The binder, a nanobody, covers a patch of KdsC (3-deoxy-D-manno-octulosonate 8-phosphate phosphatase, from Eubacteriales) where short strands and loops run alongside the two ends of the chain. The patch mixes exposed backbone, charged groups and hydrophobic side chains. All structures and binding outcomes here come from computation, and none from measurement.

Target sequence: MSFKLLVMDVDGTLTDGKIYITEKGEAFKAFDVKDGYGIKNILHNIGMKSAIITGRISEIVERRAQELEVDWVYQGVADKRECLQNLMDKHRYTKEEVIYVGDDLNDLECMQMAGYSCCPADAHERIKEIADYVAGKCGGAGAVREVIDMLNAKEYREQGGLK

Starting nanobody: QVQLQESGGGLVQAGGSLRLSCAASGRTSSLKGMAWFRQTPGKEREFVAAILLIRDVPLYADSVKGRLTISRGNAKNTVSLQMNVLKPDDTAVYYCAASDNGFPVDYDYWGQGTQVTVSS

Predicted complex (target, then binder):
Amino acid sequence: MSFKLLVMDVDGTLTDGKIYITEKGEAFKAFDVKDGYGIKNILHNIGMKSAIITGRISEIVERRAQELEVDWVYQGVADKRECLQNLMDKHRYTKEEVIYVGDDLNDLECMQMAGYSCCPADAHERIKEIADYVAGKCGGAGAVREVIDMLNAKEYREQGGLK
Amino acid sequence: QVQLQESGGGLVQAGGSLRLSCAASGRTSSLKGMAWFRQTPGKEREFVAAILLIRDVPLYADSVKGRLTISRGNAKNTVSLQMNVLKPDDTAVYYCAASDNGFPVDYDYWGQGTQVTVSS
């Protein structure tokens, strides 16, 4: 299996799931710099593309995604399964080429659609049950970086992953 | 506590076939991946094939692709390695490995190994 695309949720995956809201809307989001290094630098060095699919709309997410050079960003998504299917069809990704990282029940269908699925340590229990890989780190605290490091590891690459 | 028992090793002529089997026992409910590795004396242990237990998806090293097939039986936590068109270079001790994660960097449980010898 040769993975080509990493698809990520934001809230609860790239963040710890806390939402900072004022009466004027979203105040801020907190991201882990280790995840950022993994997405921007490590993924590109191993020949993978990245995508974000999120149900929320956030200028903060747009700014972070640009900084990290995320290849495709889909915000305000009502049906994540349909969004992922459309992404895969448009860019001709097979199931076996796609990794999905999610944390809650609205990620379930995407995780089943991907060829390999991952979640943070603090993901919903149902998500941890069906994930192929449960990270030791939590969302917004390096879980995505752990997945990327696993993809980059010499032993995994020699196992015929992303060669 | 998970115990792995390999079987099916032996002596075979080049071009021949063998089928290895590995059964996991003990506290197996959390296993998500199983794999085969091999090792010749004086060399590092080499990945051969792995399988995701949740979705039954295989992964192969390039050196064995097309000749070796990993599969699981109907019984949970049992895997086989069908080895065809064997070459002298396939001579090694074959180890079964298992993990609580699919396709991990490091496997948590290891068997004792079974010898495969391929003669010219």
């Amino acid at each position: 299996m040769s993975f080509k695309l990493l698809v990520m949720d934001v809230d609860g995956t790239l963040t710890d799931g806390k939402i900072y809201i004022t009466e004027k809307g979203e105040a801020f989001k907190a991201f882990d710099v280790k995840d950022g290094y993994g997405i921007k630098n490590i993924l590109h060095n191993i020949g993978m593309k990245s995508a974000i699919i999120t149900g929320r709309i956030s200028e903060i997410v747009e700014r972070r995604a640009q900084e990290l050079e995320v290849d495709w960003v889909y915000q305000g998504v009502a049906d994540k399964r349909e969004c992922l299917q459309n992404l895969m069809d448009k860019h001709r990704y097979t199931k076996e080429e796609v990794i999905y990282v999610g944390d809650d029940l609205n990620d379930l269908e995407c995780m089943q659609m991907a060829g390999y699925s991952c979640c943070p340590a603090d993901a919903h229990e149902r998500i941890k049950e069906i994930a192929d890989y449960v990270a030791g780190k939590c969302g917004g605290a390096g879980a995505v970086r752990e997945v990327i490091d696993m993809l980059n590891a010499k032993e995994y690459r020699e196992q015929g992953g992303l060669k | 506590q998970v115990q792995l028992q390999e079987s099916g090793g032996g002596l075979v002529q080049a071009g021949g076939s063998l089928r290895l089997s590995c059964a996991a026992s003990g506290r197996t409910s959390s296993l998500k991946g199983m794999a085969w590795f091999r090792q010749t004396p004086g060399k590092e242990r080499e990945f051969v094939a792995a399988i995701l237990l949740i979705r039954d998806v295989p992964l192969y090293a390039d050196s064995v692709k097309g000749r070796l097939t990993i599969s699981r039986g109907n019984a949970k936590n049992t895997v086989s390695l069908q080895m065809n068109v064997l070459k002298p270079d396939d001579t090694a001790v074959y180890y079964c490995a298992a993990s609580d994660n699919g396709f991990p960097v490091d496997y948590d449980y290891w068997g004792q190994g079974t010898q495969v010898t391929v003669s010219s």

Numbering is sequential along each chain, with no antibody scheme applied. At the start, binder K32 in CDR1 and R55 in CDR2 hydrogen-bond to the target's backbone, while CDR3 lies across target Y116, Y133, M150 and Y156. Each candidate carries one or two swaps in the binder and is compared with the parent, the best design up to that point.

## Candidate 1: I54K/V105F

With I54K/V105F installed, the binder is predicted to be far inferior to the starting design. In the parent, I54 in CDR2 only grazes the target's E129 to D132 stretch, and V105 in CDR3 rests on target M150 and A153. The swaps add a charge and a bulky ring, but the candidate has no reliable placement, so its contacts cannot explain the drop. The starting design remains the parent.

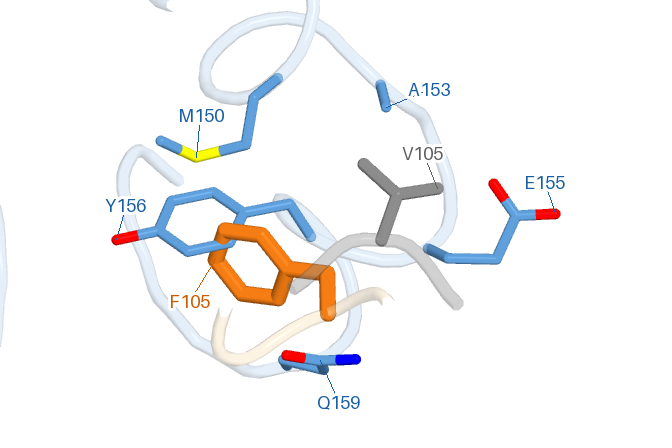
V105F laid onto the parent's pose near target M150, A153 and Y156, with the old side chain gray, the new one orange and target residues blue. Here and below, any dashes link polar atoms that lie close in one sampled model; the text goes by what most predictions agree on, which may be fewer bonds.

## Candidate 2: F103H/P104L

Following F103H/P104L, the target is predicted to be bound better than by the parent. The pose shifts. In CDR3, F103 lay against target Y116 and Y156, whereas H103 meets Y133 and M150. P104 hardly reached target Q159, but L104 settles among M1, F3, Y116, M150 and Y156.

Filling that hydrophobic pocket is a plausible source of the gain, though the swaps are not separated. Binder Y60 also gains a backbone hydrogen bond with target M1. Both swaps carry forward.

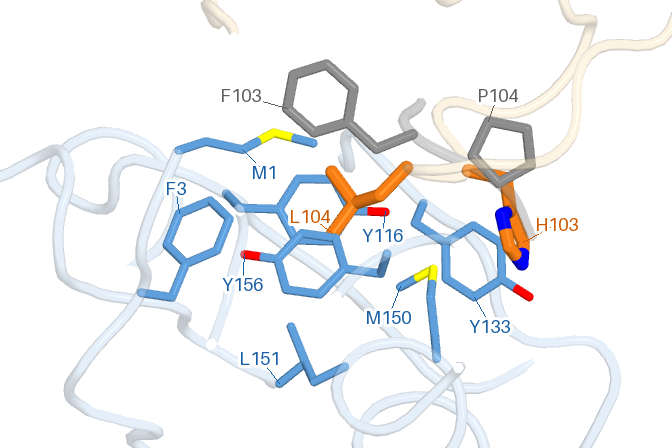
F103H and P104L with target M1, F3, Y116, Y133, M150 and Y156.

## Candidate 3: R55Y/H103T

Against the target, the R55Y/H103T form is predicted to perform far worse than the parent. Binder R55 forms a salt bridge with target D132 and hydrogen-bonds to the backbone of Q112, A114 and G115. Tyrosine lacks both the charge and the multiple donors, and threonine offers less surface than H103 to target Y133 and M150. Either loss could matter, but no trustworthy pose emerges. The parent stays.

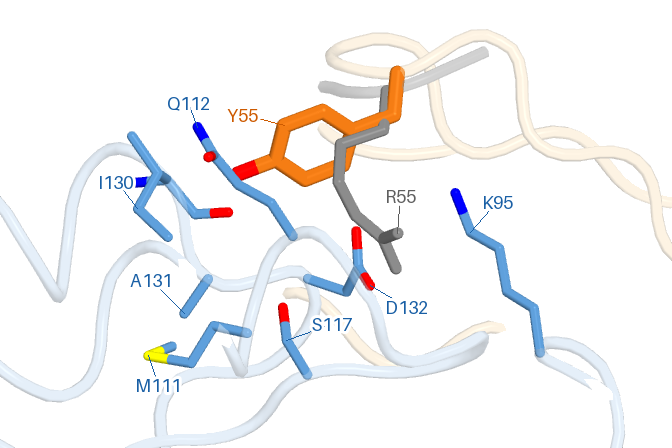
R55Y laid onto the parent's pose near target K95, M111, Q112 and D132.

## Candidate 4: V57Y/L104M

The thing to know about V57Y/L104M is that it greatly weakens the predicted interaction. In CDR2, V57 only brushes target G115, while Y57 leans on both G115 and K95. M104 keeps most of leucine's pocket contacts but loses target M1. A flexible methionine may fit less snugly, although this pair cannot assign the blame. Neither swap is kept.

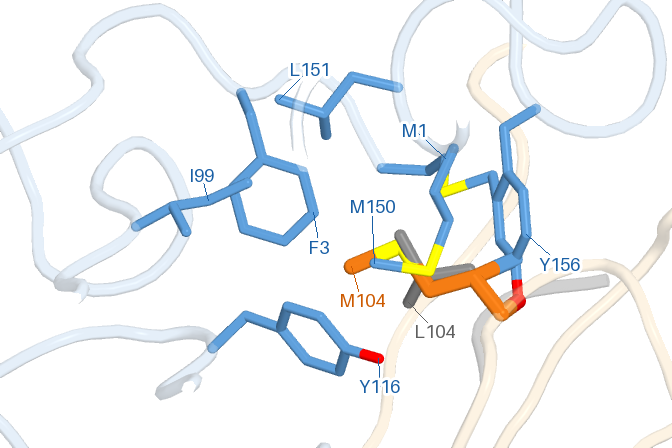
L104M among target M1, F3, Y116, M150 and Y156.

## Candidate 5: K32S

For K32S, the computed effect on binding is strongly unfavorable. Binder K32 reaches from CDR1 to hydrogen-bond with the backbone of target K128 and A131, and with serine there the complex cannot be placed with confidence. Because the swap stands alone, the loss belongs to this position. Serine is probably too short to reach those carbonyls, and it has no positive charge to attract them. The parent is unchanged.

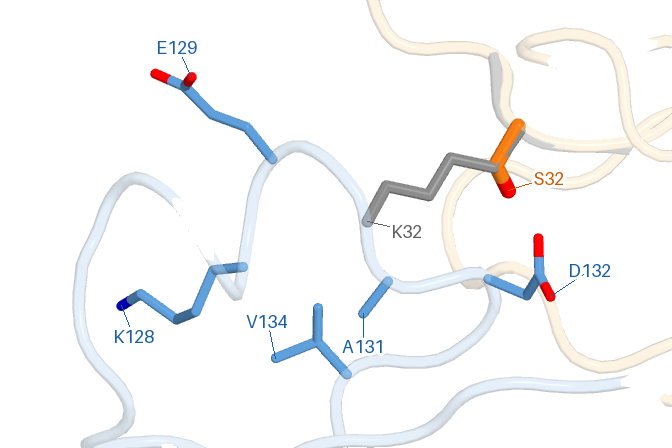
K32S laid onto the parent's pose near target K128, E129 and A131.

## Candidate 6: L104E/V105I

With L104E/V105I in place, the nanobody is expected to be a much poorer binder. Binder V105 lies against target E155 and Y156, and isoleucine is a modest enlargement. Glutamate at 104, however, would put a charge into the hydrophobic pocket around target F3 and M150. The cost of burying it is the likelier problem, though there is no dependable pose to check. Both swaps are dropped.

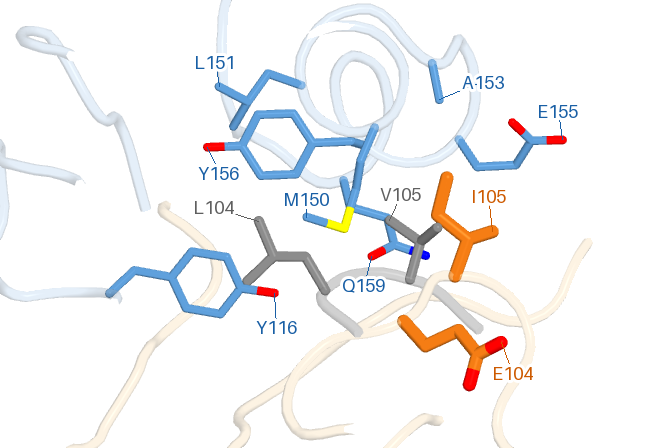
L104E and V105I laid onto the parent's pose near target Y116, M150, E155 and Y156.

## Candidate 7: K32R/G102M

After K32R/G102M, the target is expected to be held more tightly than by the parent. R32 keeps lysine's hydrogen bonds to the backbone of target K128 and A131, as suits another long, positive donor. In CDR3, M102 retains glycine's backbone hydrogen bonds to target Y116 and D132 and adds side-chain packing against D132.

Nearby, binder L104 trades target Y156 for K154, and V105 trades E155 for A153 and K154. The gain may come from added packing, arginine's broader donor group, or both. This candidate becomes the parent.

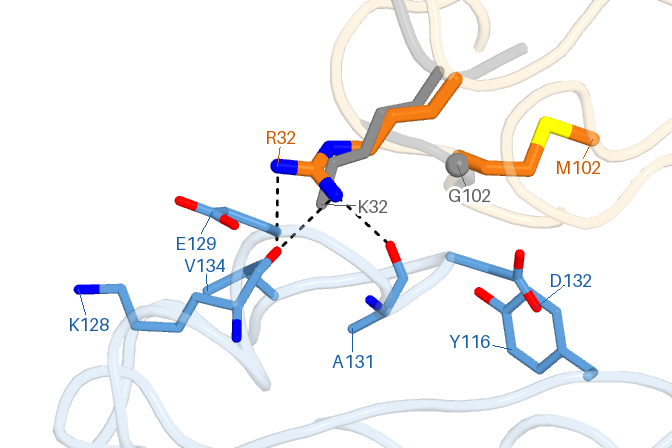
K32R and G102M with target Y116, K128, A131 and D132.

## Candidate 8: L59M/L104Y

The L59M/L104Y form falls far below the parent in predicted binding. Both original leucines, L59 in CDR2 and L104 in CDR3, touch target M1. Methionine is more flexible, and tyrosine brings a large ring and a hydroxyl to the pocket. Crowding there is possible, but the placement is too uncertain to show it. The leucines stay.

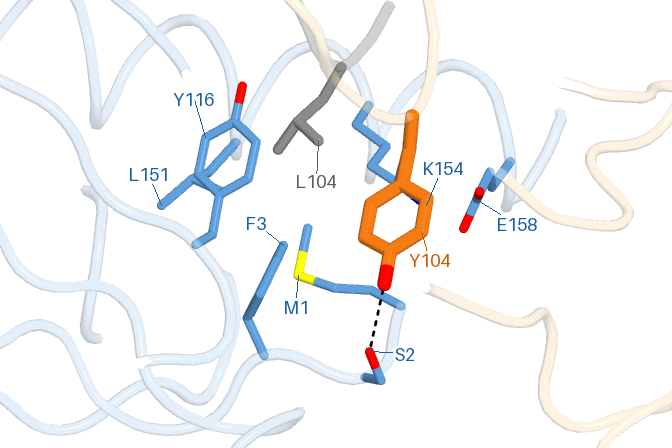
L104Y near target M1, F3, Y116 and K154.

## Candidate 9: R55S/V57I

R55S/V57I sharply weakens the modelled interaction. In the parent, binder R55 bonds to the backbone of target M111, Q112, A114 and G115 and pairs with D132, while V57 touches K95. Isoleucine adds just one carbon, whereas serine gives up arginine's reach and charge. That makes position 55 the stronger suspect, though no credible pose results. The pair is discarded.

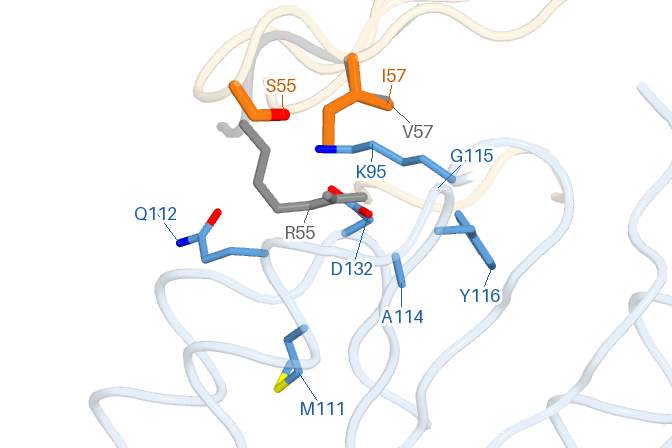
R55S and V57I laid onto the parent's pose near target K95, M111, Q112, A114 and D132.

## Candidate 10: L104V/D106E

The entry for L104V/D106E shows a large unfavorable effect on predicted binding. The shorter V104 still touches target Y116 and M150 and picks up Y156 and L162, but loses M1, F3 and K154. Further along CDR3, D106 had a salt bridge with target R157, whereas E106 finds no lasting partner despite carrying the same charge. An underfilled pocket and the lost ion pair may both contribute. The parent stands.

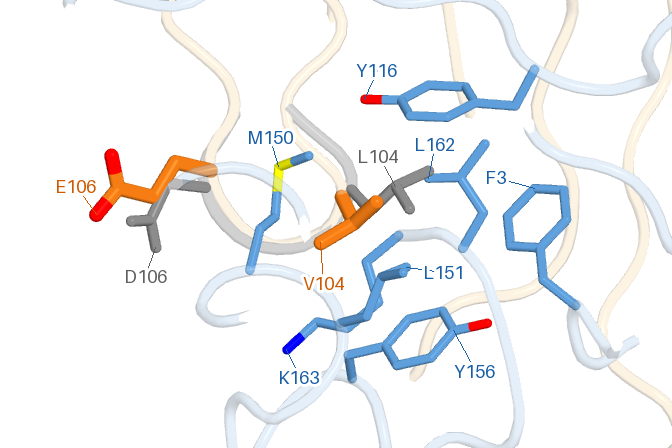
L104V and D106E with target F3, Y116, M150, Y156 and L162.

## Candidate 11: N101D/L104Q

With N101D/L104Q installed, the binder is predicted to be much weaker. N101 in CDR3 rests on target Y133 and hydrogen-bonds to the backbone of V134. Aspartate keeps its shape but removes the amide donor, and glutamine puts a polar group in leucine's hydrophobic pocket. Both are plausible liabilities, and without a settled pose neither can be singled out. Neither carries forward.

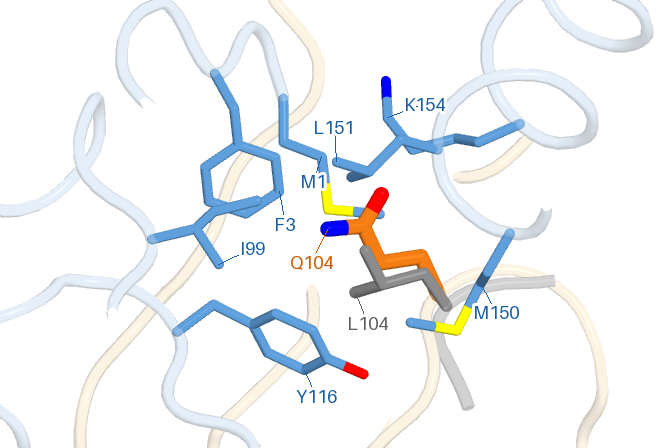
L104Q laid onto the parent's pose among target M1, F3, Y116 and M150.

## Candidate 12: I54K

Following I54K, the target is predicted to be bound better than by the parent. Binder K54 touches target I130 just as isoleucine did. Elsewhere, binder R55 regains a hydrogen bond to target S117, and L104 and V105 shift from the A153 and K154 region toward Y156 and E155.

Lysine may suit the acidic neighborhood of target E129 and D132, but it forms no salt bridge, so its own contacts do not explain the gain. The swap is kept, although it was part of the loss in candidate 1, with another partner and an earlier parent.

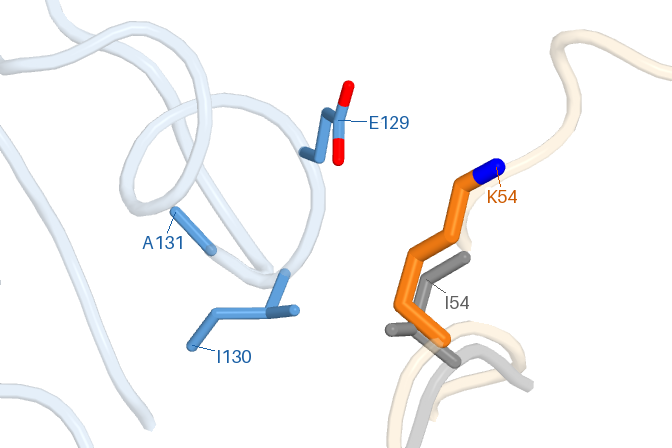
I54K beside target E129, I130 and A131.

## Candidate 13: R55Y/L104H

Against the target, R55Y/L104H is computed to perform far worse than the parent, and its position is unresolved. Tyrosine again removes binder R55's backbone hydrogen bonds and its salt bridge with target D132. Histidine puts a polar ring where L104 meets target M1, F3, Y116, M150 and Y156. Either mismatch could be enough. The parent is retained.

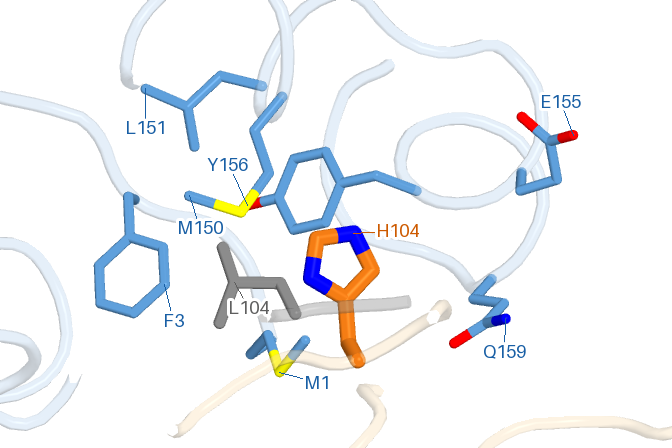
L104H laid onto the parent's pose near target M1, F3, M150 and Y156.

## Candidate 14: L104M

On its own, L104M greatly weakens the predicted interaction. Binder M104 touches the same target residues as leucine, namely M1, F3, Y116, M150 and Y156, and M102 even gains contact with Y116. The contacts therefore do not explain the loss. Leucine's branched shape may fit better, or methionine may pay more to be held still. This swap could also account for the drop in candidate 4. L104 stays.

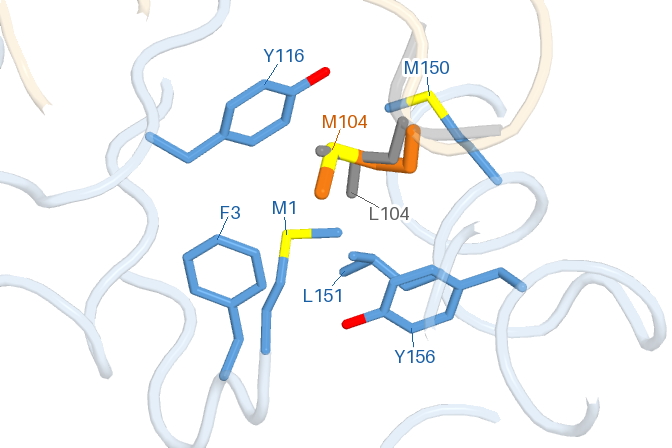
L104M with target M1, F3, Y116, M150 and Y156.

## Candidate 15: V57I/V105F

For V57I/V105F, the predicted effect on binding is favorable. I57 keeps valine's contact with target K95 but loses G115. F105 keeps target E155 and Y156 and extends to M1 and Q159. In the binder framework, E44 gains a salt bridge with target K154, and D62 gains hydrogen bonds to the backbone of M1 and Q159. Binder R55 lets go of target S117, and K54 of I130.

The ring may help by spanning the target's two chain ends, though neither swap is tested alone. Both appeared in earlier losing pairs, so those results did not rule them out. Both carry forward.

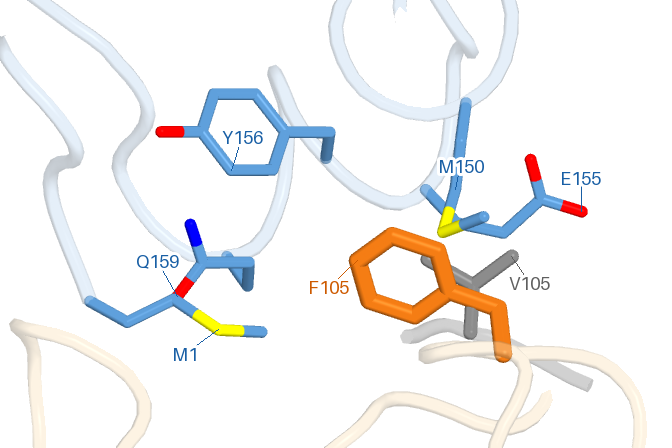
V105F with target M1, E155, Y156 and Q159.

## Candidate 16: M102G/F105G

Carrying M102G/F105G, the binder is expected to be far inferior to the parent. G102 keeps the backbone hydrogen bond to target Y116 but loses both the bond to D132 and the packing against it. G105 only skims target E155 and Y156, and no longer reaches M1 or Q159. Two glycines strip away contact surface and probably loosen CDR3. The parent holds.

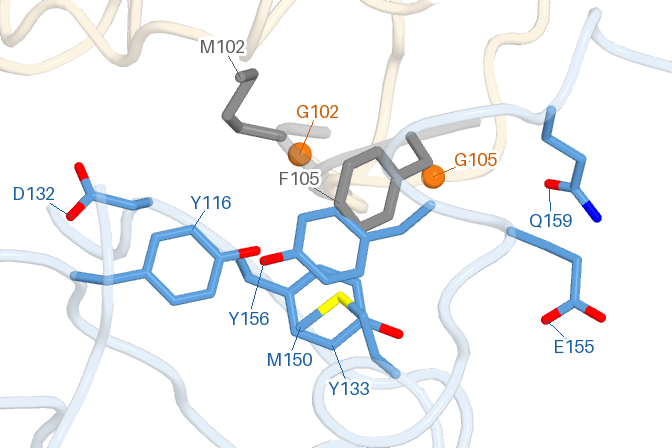
M102G and F105G with target Y116, D132, E155, Y156 and Q159.

## Candidate 17: N101Y/L104I

Following N101Y/L104I, the target is predicted to be bound much more weakly, with no convincing pose. Tyrosine replaces the compact binder amide that touches target Y133 and bonds to the V134 backbone. Isoleucine matches leucine's size but branches nearer the backbone, which may fit poorly against target M1, Y116 and M150. The two effects cannot be separated, and both swaps are dropped.

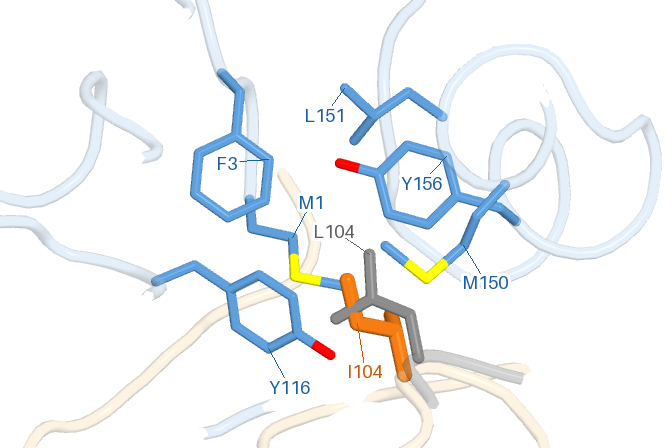
L104I near target M1, F3, Y116 and M150.

## Candidate 18: R55K/N101W

The R55K/N101W form is predicted to perform far worse than the parent. Lysine preserves the charge facing target D132, but it may be unable to span the backbone of M111, Q112 and A114 as arginine does. Tryptophan puts a large ring in N101's place beside target Y133 and V134. With the pose undetermined, both explanations remain inferences. The parent is kept.

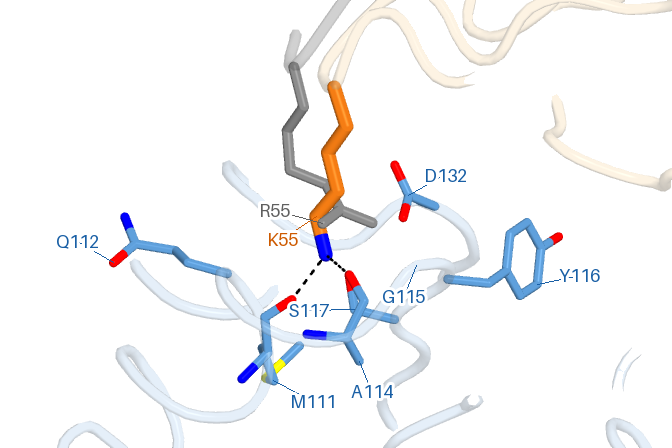
R55K near target M111, Q112, A114 and D132.

## The resulting design

Candidate 15 is the best overall, carrying K32R/I54K/V57I/G102M/F103H/P104L/V105F. It is predicted to bind far better than the starting design, and its interface is modelled with confidence.

Final nanobody: QVQLQESGGGLVQAGGSLRLSCAASGRTSSLRGMAWFRQTPGKEREFVAAILLKRDIPLYADSVKGRLTISRGNAKNTVSLQMNVLKPDDTAVYYCAASDNMHLFDYDYWGQGTQVTVSS

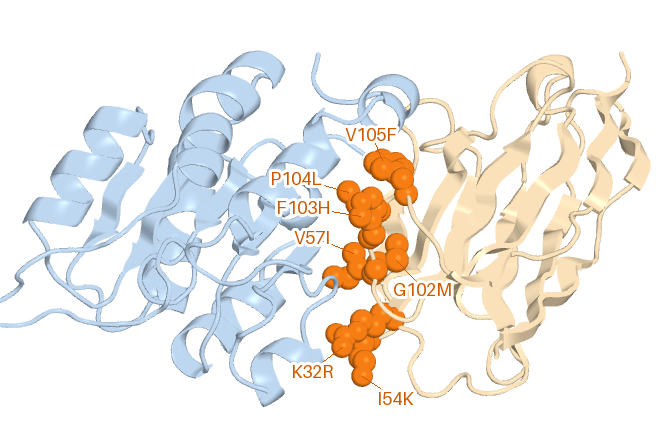
The whole final complex, with the target pale blue, the binder pale orange and the side chains that differ from the start as orange spheres.

## What the target wants

The predictions favor long, positive donors facing the target's exposed backbone. Binder position 32 serves target K128 and A131 with lysine or arginine, while serine costs a great deal. R55 ties the backbone of target M111, Q112 and A114 to a salt bridge with D132. Every replacement of R55 fared far worse, though always alongside a second swap. Lysine is favored over isoleucine at 54, at least in the later background.

In CDR3, the predictions favor leucine at 104, against target M1, Y116 and M150. Even methionine is much worse there, and no paired candidate with a smaller, differently branched, aromatic, polar or charged replacement succeeded. Around it, the favored set is N101 bonding to the target's V134 backbone, M102 against D132, H103 on Y133 and M150, and F105 reaching from M1 to Y156 and Q159. The evidence for these comes from paired swaps.

The predictions argue against shortening the positive side chains, replacing N101 with an acid or a large ring, reducing 102 and 105 together to glycine, and disturbing leucine's fit in the hydrophobic pocket.